Scientist: The target is a thioredoxin family protein from a Bacteroidales bacterium, possibly a single domain of it. Its site combines loops and short stretches of helix. The binder is a 71-residue helical minibinder.

Target sequence: MEIKVLGTGCSSCKALYATVEKVIKELNIDAVLTKEEDLEKIMSYNVMSLPALVIDGKVVAKGRIAESEIKNLLTVKK

Starting binder: SDPFDAVPDGGDEEIAAAKRFARQIHRFVRRNRGDREAVRRAMALFRSMARQKAHLRKGRRIIRILRRLLQ

This is the structural model for those sequences.
């Protein structure tokens, strides 16, 4: 699972990253968490606002995202 | 000669990141003037950054500089 936080390095972007990192550890998820701050790469996701959360190449959430919503997003049923 | 060097980050990572992103917006818009949709999308992200940085004095200075460069 590849998880990417799109942002400008602002405080809300850092908070999102920290919350995602916390959830990954709590749920023992095997994921690679990275930040994306390059404008052209961010634009490739067709987002119009930041921060945004990307899971396996798909934008799943934007803006302020609650920890419980992040847990739901990272818990995929098969 | 970099216009954003007028705003010292003073070790503030959020300000440094804002300067880097602003430089990218300026470069992208300059290089893509003929692609109106690409410019519109870049400007949407600029407005998103501006909203996020409005509470920071140095952030507002960065936004003002970028807006002037994009005229």
């Amino acid at each position: 699972m590849e998880i990417k936080v799109l942002g400008t390095g602002c405080s809300s972007c850092k908070a999102l990253y920290a919350t995602v990192e916390k959830v990954i550890k709590e749920l023992n998820i095997d994921a690679v968490l990275t930040k994306e701050e390059d404008l052209e790469k961010i634009m490739s996701y067709n987002v119009m606002s930041l921060p945004a959360l990307v899971i396996d190449g798909k934008v799943v959430a934007k803006g302020r995202i609650a920890e419980s919503e992040i847990k739901n997003l990272l818990t995929v049923k098969k | 000669s970099d216009p954003f060097d007028a705003v010292p980050d003073g070790g503030d990572e959020e300000i440094a990141a804002a300067k880097r992103f602003a430089r990218q917006i300026h470069r992208f818009v300059r290089r893509n003037r003929g692609d109106r949709e690409a410019v519109r999308r870049a400007m949407a992200l600029f407005r998103s950054m501006a909203r996020q940085k409005a509470h920071l004095r140095k952030g507002r200075r960065i936004i003002r500089i970028l807006r002037r460069l994009l005229q």

Colleague: The site includes target Thr8, Cys10 and Ser11, a hydrophobic patch around target Leu39 and Met43, and the target loop from Asn46 to Pro51. All structures and outcomes here are computed rather than measured, reflecting how a prediction model rates each variant's interface.

Scientist: What does Arg41→Met do? In binder helix 2, the arginine lies against target Met43 and Met48, hydrogen bonding to Asn46 and the Met43 backbone.

Colleague: Predicted affinity is essentially unchanged, so the starting design remains the running best. Methionine touches the same residues without the hydrogen bonds, and its packing may offset their loss.

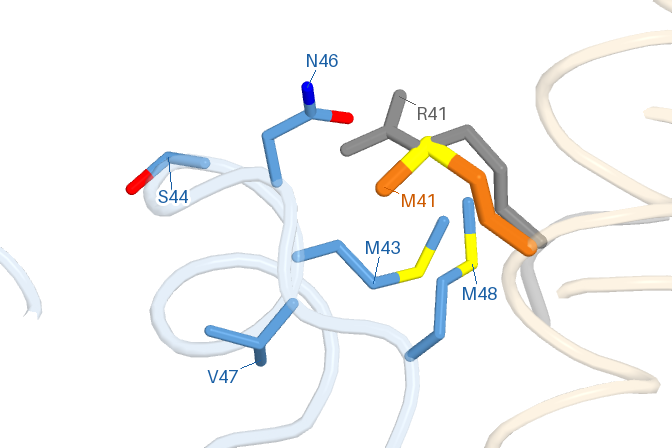
Arg41→Met near target Met43, Asn46 and Met48, with the old side chain gray, the new one orange and target residues blue. These views use one predicted model apiece and draw its polar contacts as dashes; the description keeps to bonds found in a majority of the models.

Scientist: And Gln24→Thr in helix 1? The glutamine contacts target Leu39 and hydrogen bonds to its backbone.

Colleague: That variant ranks far worse, and the model cannot place the binder reliably. Threonine is probably too short to reach that backbone.

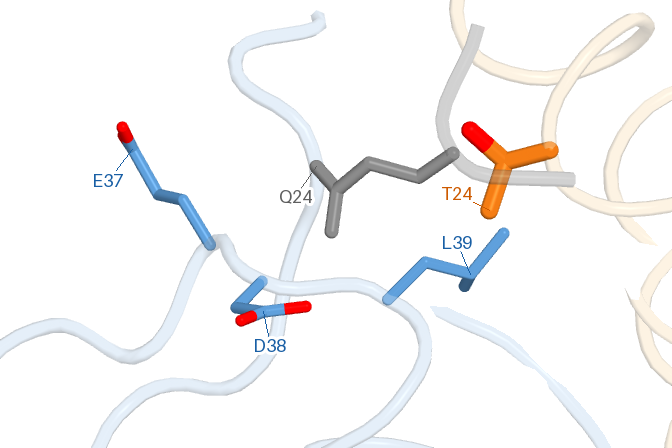
Gln24→Thr beside target Glu37, Asp38 and Leu39.

Scientist: What about Arg41→Phe, replacing the arginine that meets target Met43, Asn46 and Met48?

Colleague: The modelled interaction gets weaker. The ring touches those residues and target Val47 but forms no hydrogen bonds, while binder Leu45 loses target Val47 and Ser49. A rigid ring may disturb the neighbouring packing.

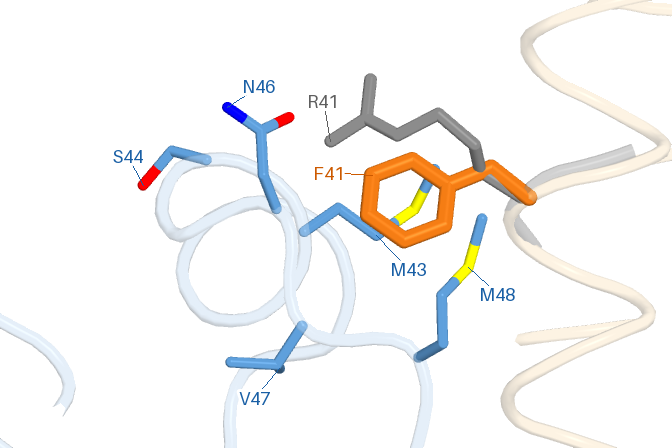
Arg41→Phe with target Met43, Asn46, Val47 and Met48.

Scientist: How does Arg41→Gln fare, starting from those same arginine contacts?

Colleague: It ranks better and becomes the running best. Glutamine keeps the packing against target Met43 and Met48 and the Met43 backbone bond, but trades the Asn46 bond for one to the Val47 backbone. Its shorter amide side chain seems well matched to this exposed backbone.

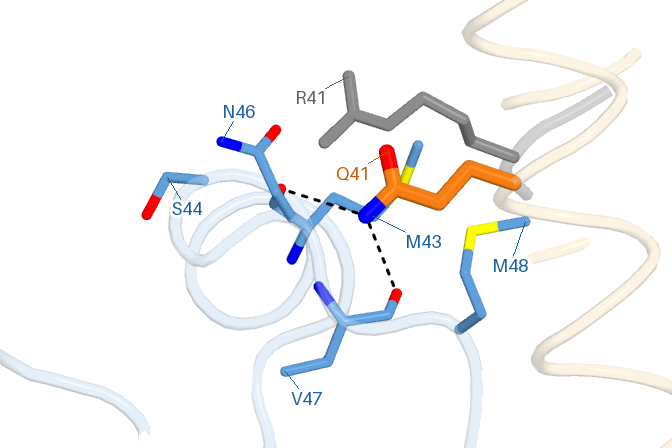
Arg41→Gln with target Met43, Asn46, Val47 and Met48.

Scientist: Binder Phe21, in helix 1, rests against target Thr8, Leu39 and Leu50. What happens with Phe21→Asn?

Colleague: Predicted affinity is much lower. Asparagine hydrogen bonds to target Thr8 but leaves both leucines. Binder Glu14 shifts from target Cys10 to Ser11, and binder Ala17 and Gln52 lose contacts. A small polar group apparently cannot replace the ring's hydrophobic cover.

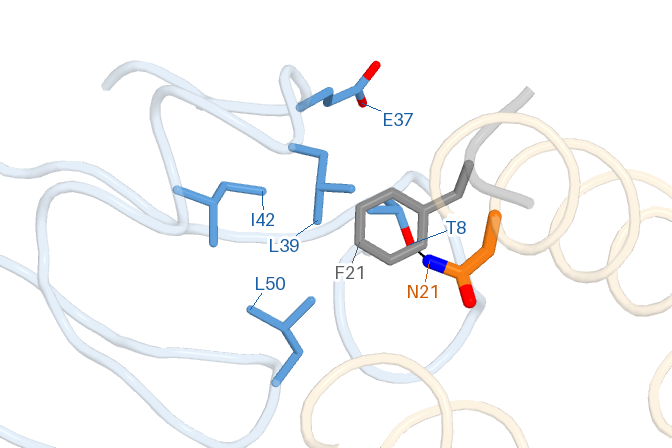
Phe21→Asn among target Thr8, Leu39, Ile42 and Leu50.

Scientist: And Pro8→Asp, at a binder loop position with no lasting target contact?

Colleague: The ranking hardly moves, and proline stays. Aspartate makes no lasting contact either, which probably explains the indifference.

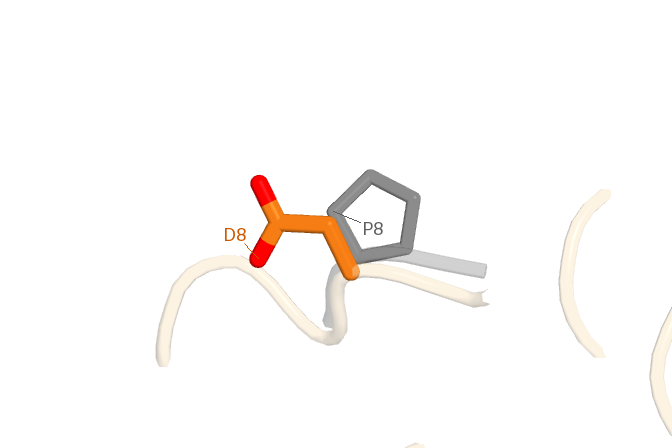
Pro8→Asp, with no target residue near enough to draw.

Scientist: In the running best, Glu14 of helix 1 leans on target Cys10. What does Glu14→Asp give?

Colleague: A stronger modelled interaction, so it is carried forward. Aspartate sits against target Ser11, bonding to its hydroxyl and backbone, while binder Ala17 and Lys53 gain contact with target Cys10. The shorter side chain may let this region settle closer.

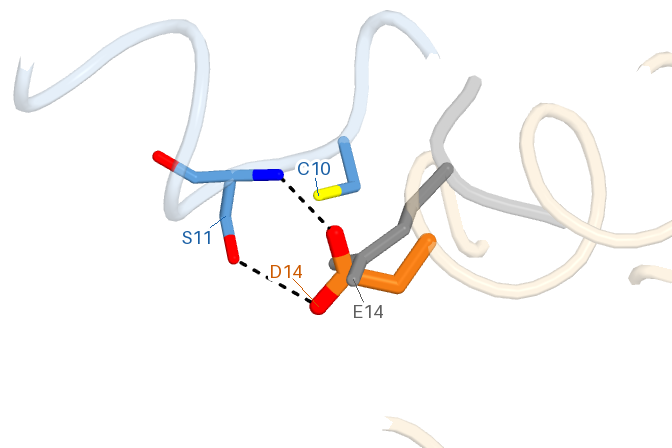
Glu14→Asp beside target Cys10 and Ser11.

Scientist: Binder Ala42, in helix 2, touches target Met43. How about Ala42→Gln?

Colleague: It is far inferior by the score, and no dependable binding arrangement emerges. A polar amide may be unwelcome at this hydrophobic patch, though there are no contacts to confirm that.

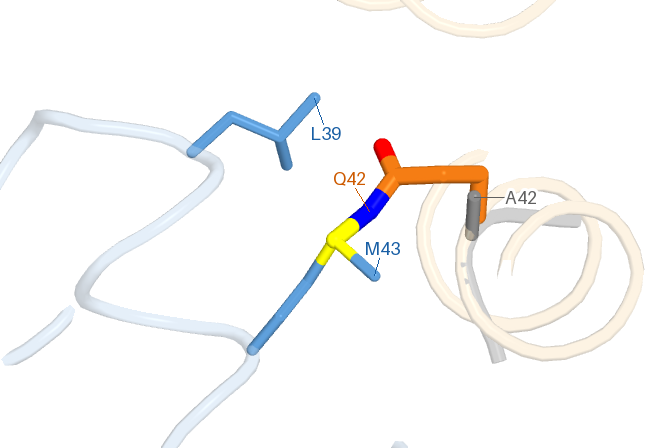
Ala42→Gln near target Leu39 and Met43.

Scientist: What comes of Lys53→Phe, where the helix 2 lysine contacts target Cys10?

Colleague: Predicted affinity is higher, making this the running best. The ring covers target Thr8 and Cys10, probably supplying a better nonpolar surface. Binder Phe21 gains target Ile42, and binder Gln52 gains target Thr8 and Cys10, although binder Ala17 slips off target Cys10 and binder Ala42 loosens from target Met43.

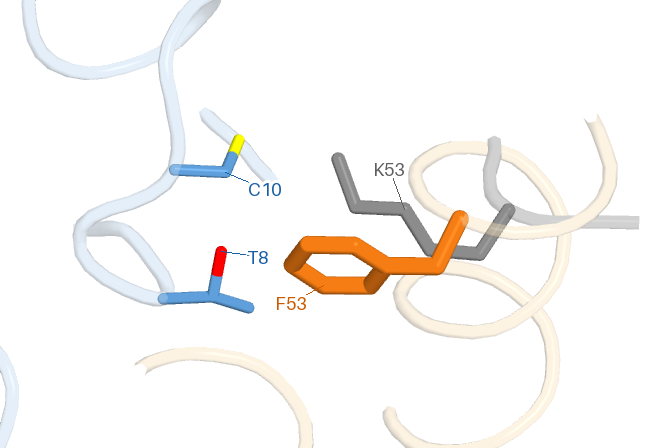
Lys53→Phe beside target Thr8 and Cys10.

Scientist: Consider Phe21→Ile + Gln24→Arg + Ser48→Tyr. The phenylalanine contacts target Thr8, Leu39, Ile42 and Leu50. The glutamine bonds to the target backbone at Glu37 and Leu39. The serine, in helix 2, touches target Ser49 and bonds to the Leu50 backbone.

Colleague: Together they rank far worse, with no trustworthy placement of the binder. Lost ring packing or crowding at the backbone bonds could be responsible, but no single mutation can be blamed.

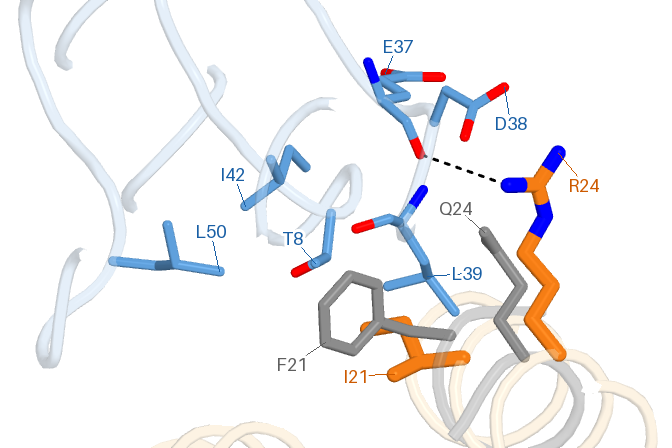
Phe21→Ile + Gln24→Arg with target Thr8, Glu37, Leu39, Ile42 and Leu50.

Scientist: And Gln52→Leu? This helix 2 glutamine touches target Cys10 and hydrogen bonds to Thr8 and the Leu50 backbone.

Colleague: It is about level by the score and is not kept. Leucine packs against target Cys10 and Leu50, and binder Ser48 adds packing against that same Leu50. Nonpolar contact seems to compensate for the lost bonds.

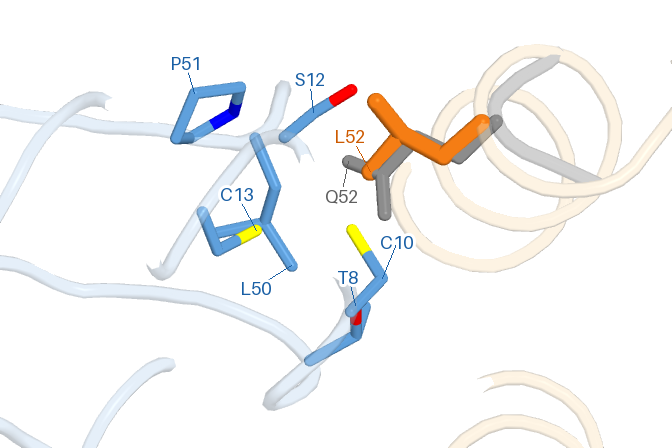
Gln52→Leu among target Thr8, Cys10, Cys13, Leu50 and Pro51.

Scientist: What of Arg20→His + Ala42→Trp + Arg51→Gln, across helices 1 and 2? The original residues only graze target Thr8, Met43 and Ser49, respectively.

Colleague: Predicted affinity is lower. Tryptophan still just brushes target Met43, the other replacements make no persistent contact, and binder Phe21 loses target Ile42. That loss may matter, but its cause is unresolved.

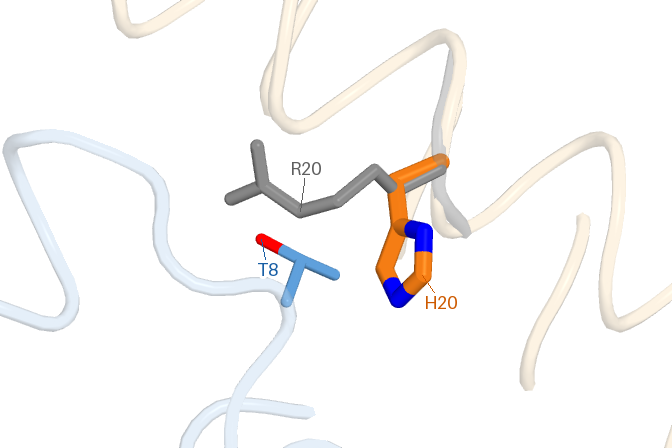
Arg20→His near target Thr8.

Scientist: How about Asp14→Glu + Met43→Lys + Gln52→Met? The aspartate bonds to target Ser11, the binder's own Met43 in helix 2 has no stable target contact, and the glutamine meets target Thr8, Cys10 and Leu50.

Colleague: This variant is superior by the score and becomes the running best. Binder Met52 nestles among target Thr8, Cys10, Cys13, Leu50 and Pro51. The glutamate keeps the bonds to target Ser11 and packs against it and Cys10. Binder Ala42 and Ser48 gain packing with target Met43 and Leu50, respectively. Flexible methionine filling a pocket is a plausible explanation, but its contribution is not isolated.

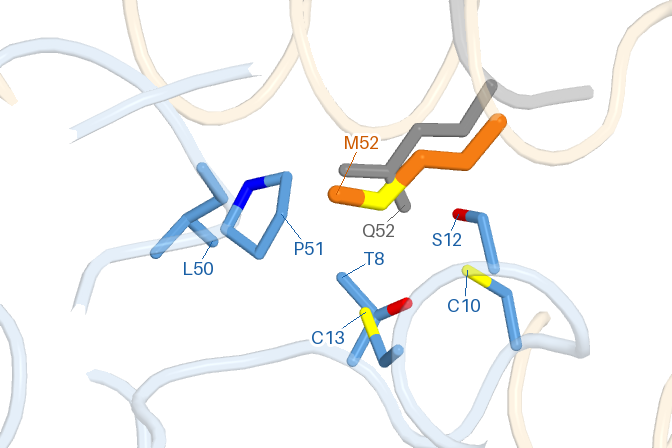
Gln52→Met among target Thr8, Cys10, Cys13, Leu50 and Pro51.

Scientist: Binder Leu45, in helix 2, lies along the target loop from Val47 to Leu50. What does Leu45→Phe do?

Colleague: The modelled interaction gets much weaker. The ring adds target Leu39, Ile42 and Met43 but loses Ser49. Packing also disappears between binder Phe21 and target Ile42, and between binder Glu14 and target Ser11. The ring's wider reach probably reflects crowding.

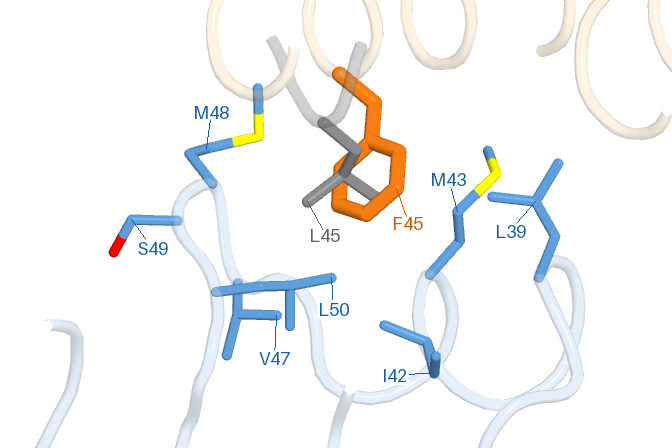
Leu45→Phe with target Leu39, Ile42, Met43 and Val47 through Leu50.

Scientist: And Ala42→Val, with the alanine now resting on target Met43?

Colleague: Predicted affinity holds steady, and alanine stays. Valine makes the same contact, suggesting that a little more nonpolar bulk is tolerated without benefit.

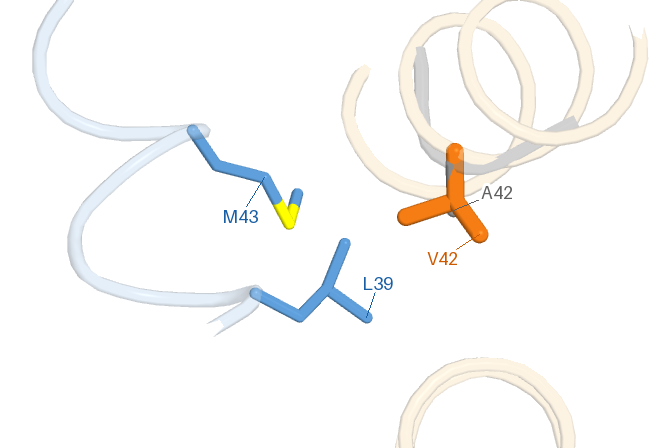
Ala42→Val near target Leu39 and Met43.

Scientist: Take Arg40→Ser + Ala42→Ile + Phe53→Asn, all in helix 2. The arginine skims target Met48, the alanine touches target Met43, and the ring covers target Thr8 and Cys10.

Colleague: The combination ranks worse. Serine still skims target Met48 and isoleucine adds target Leu39, but asparagine holds no contact, and binder Met52 loses target Thr8 and Pro51. Removing the ring is a likely contributor, though the effects cannot be separated.

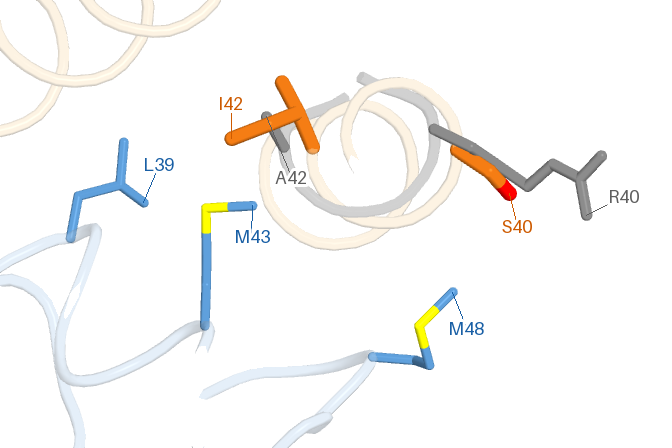
Arg40→Ser + Ala42→Ile with target Leu39, Met43 and Met48.

Scientist: What does Gln41→Arg do now? The glutamine contacts target Met43 and Met48 and bonds to the Met43 and Val47 backbones.

Colleague: It is inferior by the score. Arginine recovers the bond to target Asn46 but gives up the one to Val47, supporting the idea that the backbone bond is more useful.

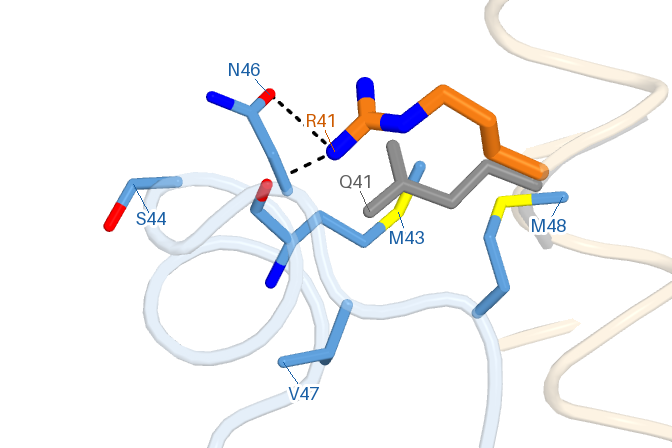
Gln41→Arg with target Met43, Asn46, Val47 and Met48.

Scientist: And Ile62→Val, where the helix 3 isoleucine has no sustained contact with the target?

Colleague: The modelled interaction is much the same, so isoleucine stays. Valine does not engage the target either.

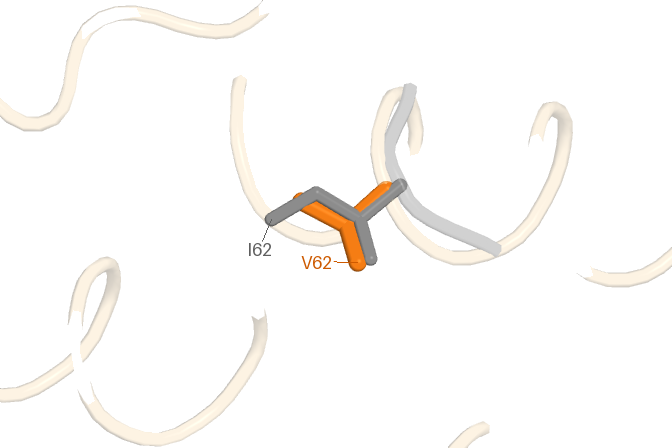
Ile62→Val, with no target residue close enough to show.

Scientist: How does Phe53→Lys fare, replacing the ring against target Thr8 and Cys10?

Colleague: Predicted affinity is far lower. Lysine retains only target Cys10. Binder Met49 picks up target Thr8, but binder Met52 loses target Thr8 and Pro51, and binder Phe21 loses target Ile42. The ring appears to support its neighbours' packing as well as providing its own.

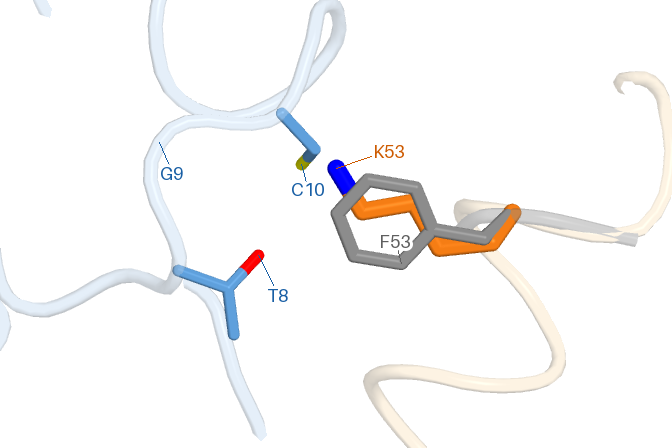
Phe53→Lys beside target Thr8, Gly9 and Cys10.

Scientist: Which design is best overall?

Colleague: The one carrying Arg41→Gln + Met43→Lys + Gln52→Met + Lys53→Phe, with binder position 14 back at glutamate. It ranks far better than the start, and its interface is predicted with confidence.

Final binder: SDPFDAVPDGGDEEIAAAKRFARQIHRFVRRNRGDREAVRQAKALFRSMARMFAHLRKGRRIIRILRRLLQ

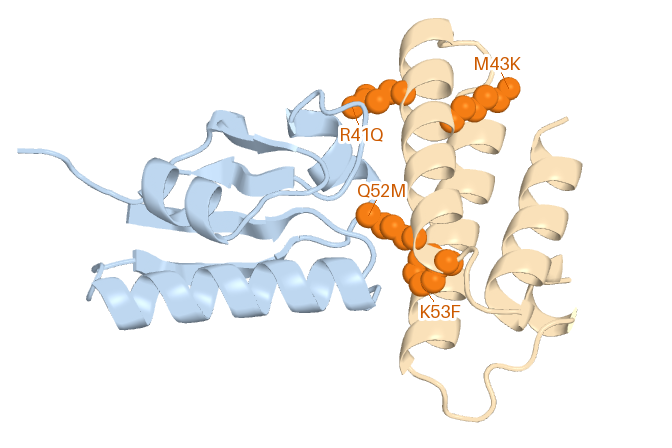
The final complex, with the target pale blue, the binder pale orange and side chains that differ from the start as orange spheres.

Scientist: So what does this target want from a binder?

Colleague: The predictions favor a closely fitted hydrophobic centre. Binder Phe21 and Phe28 cover the patch around target Leu39, and binder Leu45 follows the target loop. Near target Thr8 and Cys10, they favor an aromatic ring at binder position 53, with methionine at 52 in the best combination.

Around that centre, they favor hydrogen bonds to the target backbone: binder Gln24 to target Glu37 and Leu39, binder Gln41 to target Met43 and Val47, binder Ser48 to target Leu50, and an acidic residue at binder position 14 to target Ser11. Alanine or valine suits binder position 42. The binder substitutions they disfavor most are asparagine at 21, threonine at 24, glutamine at 42, phenylalanine at 45 and lysine at 53.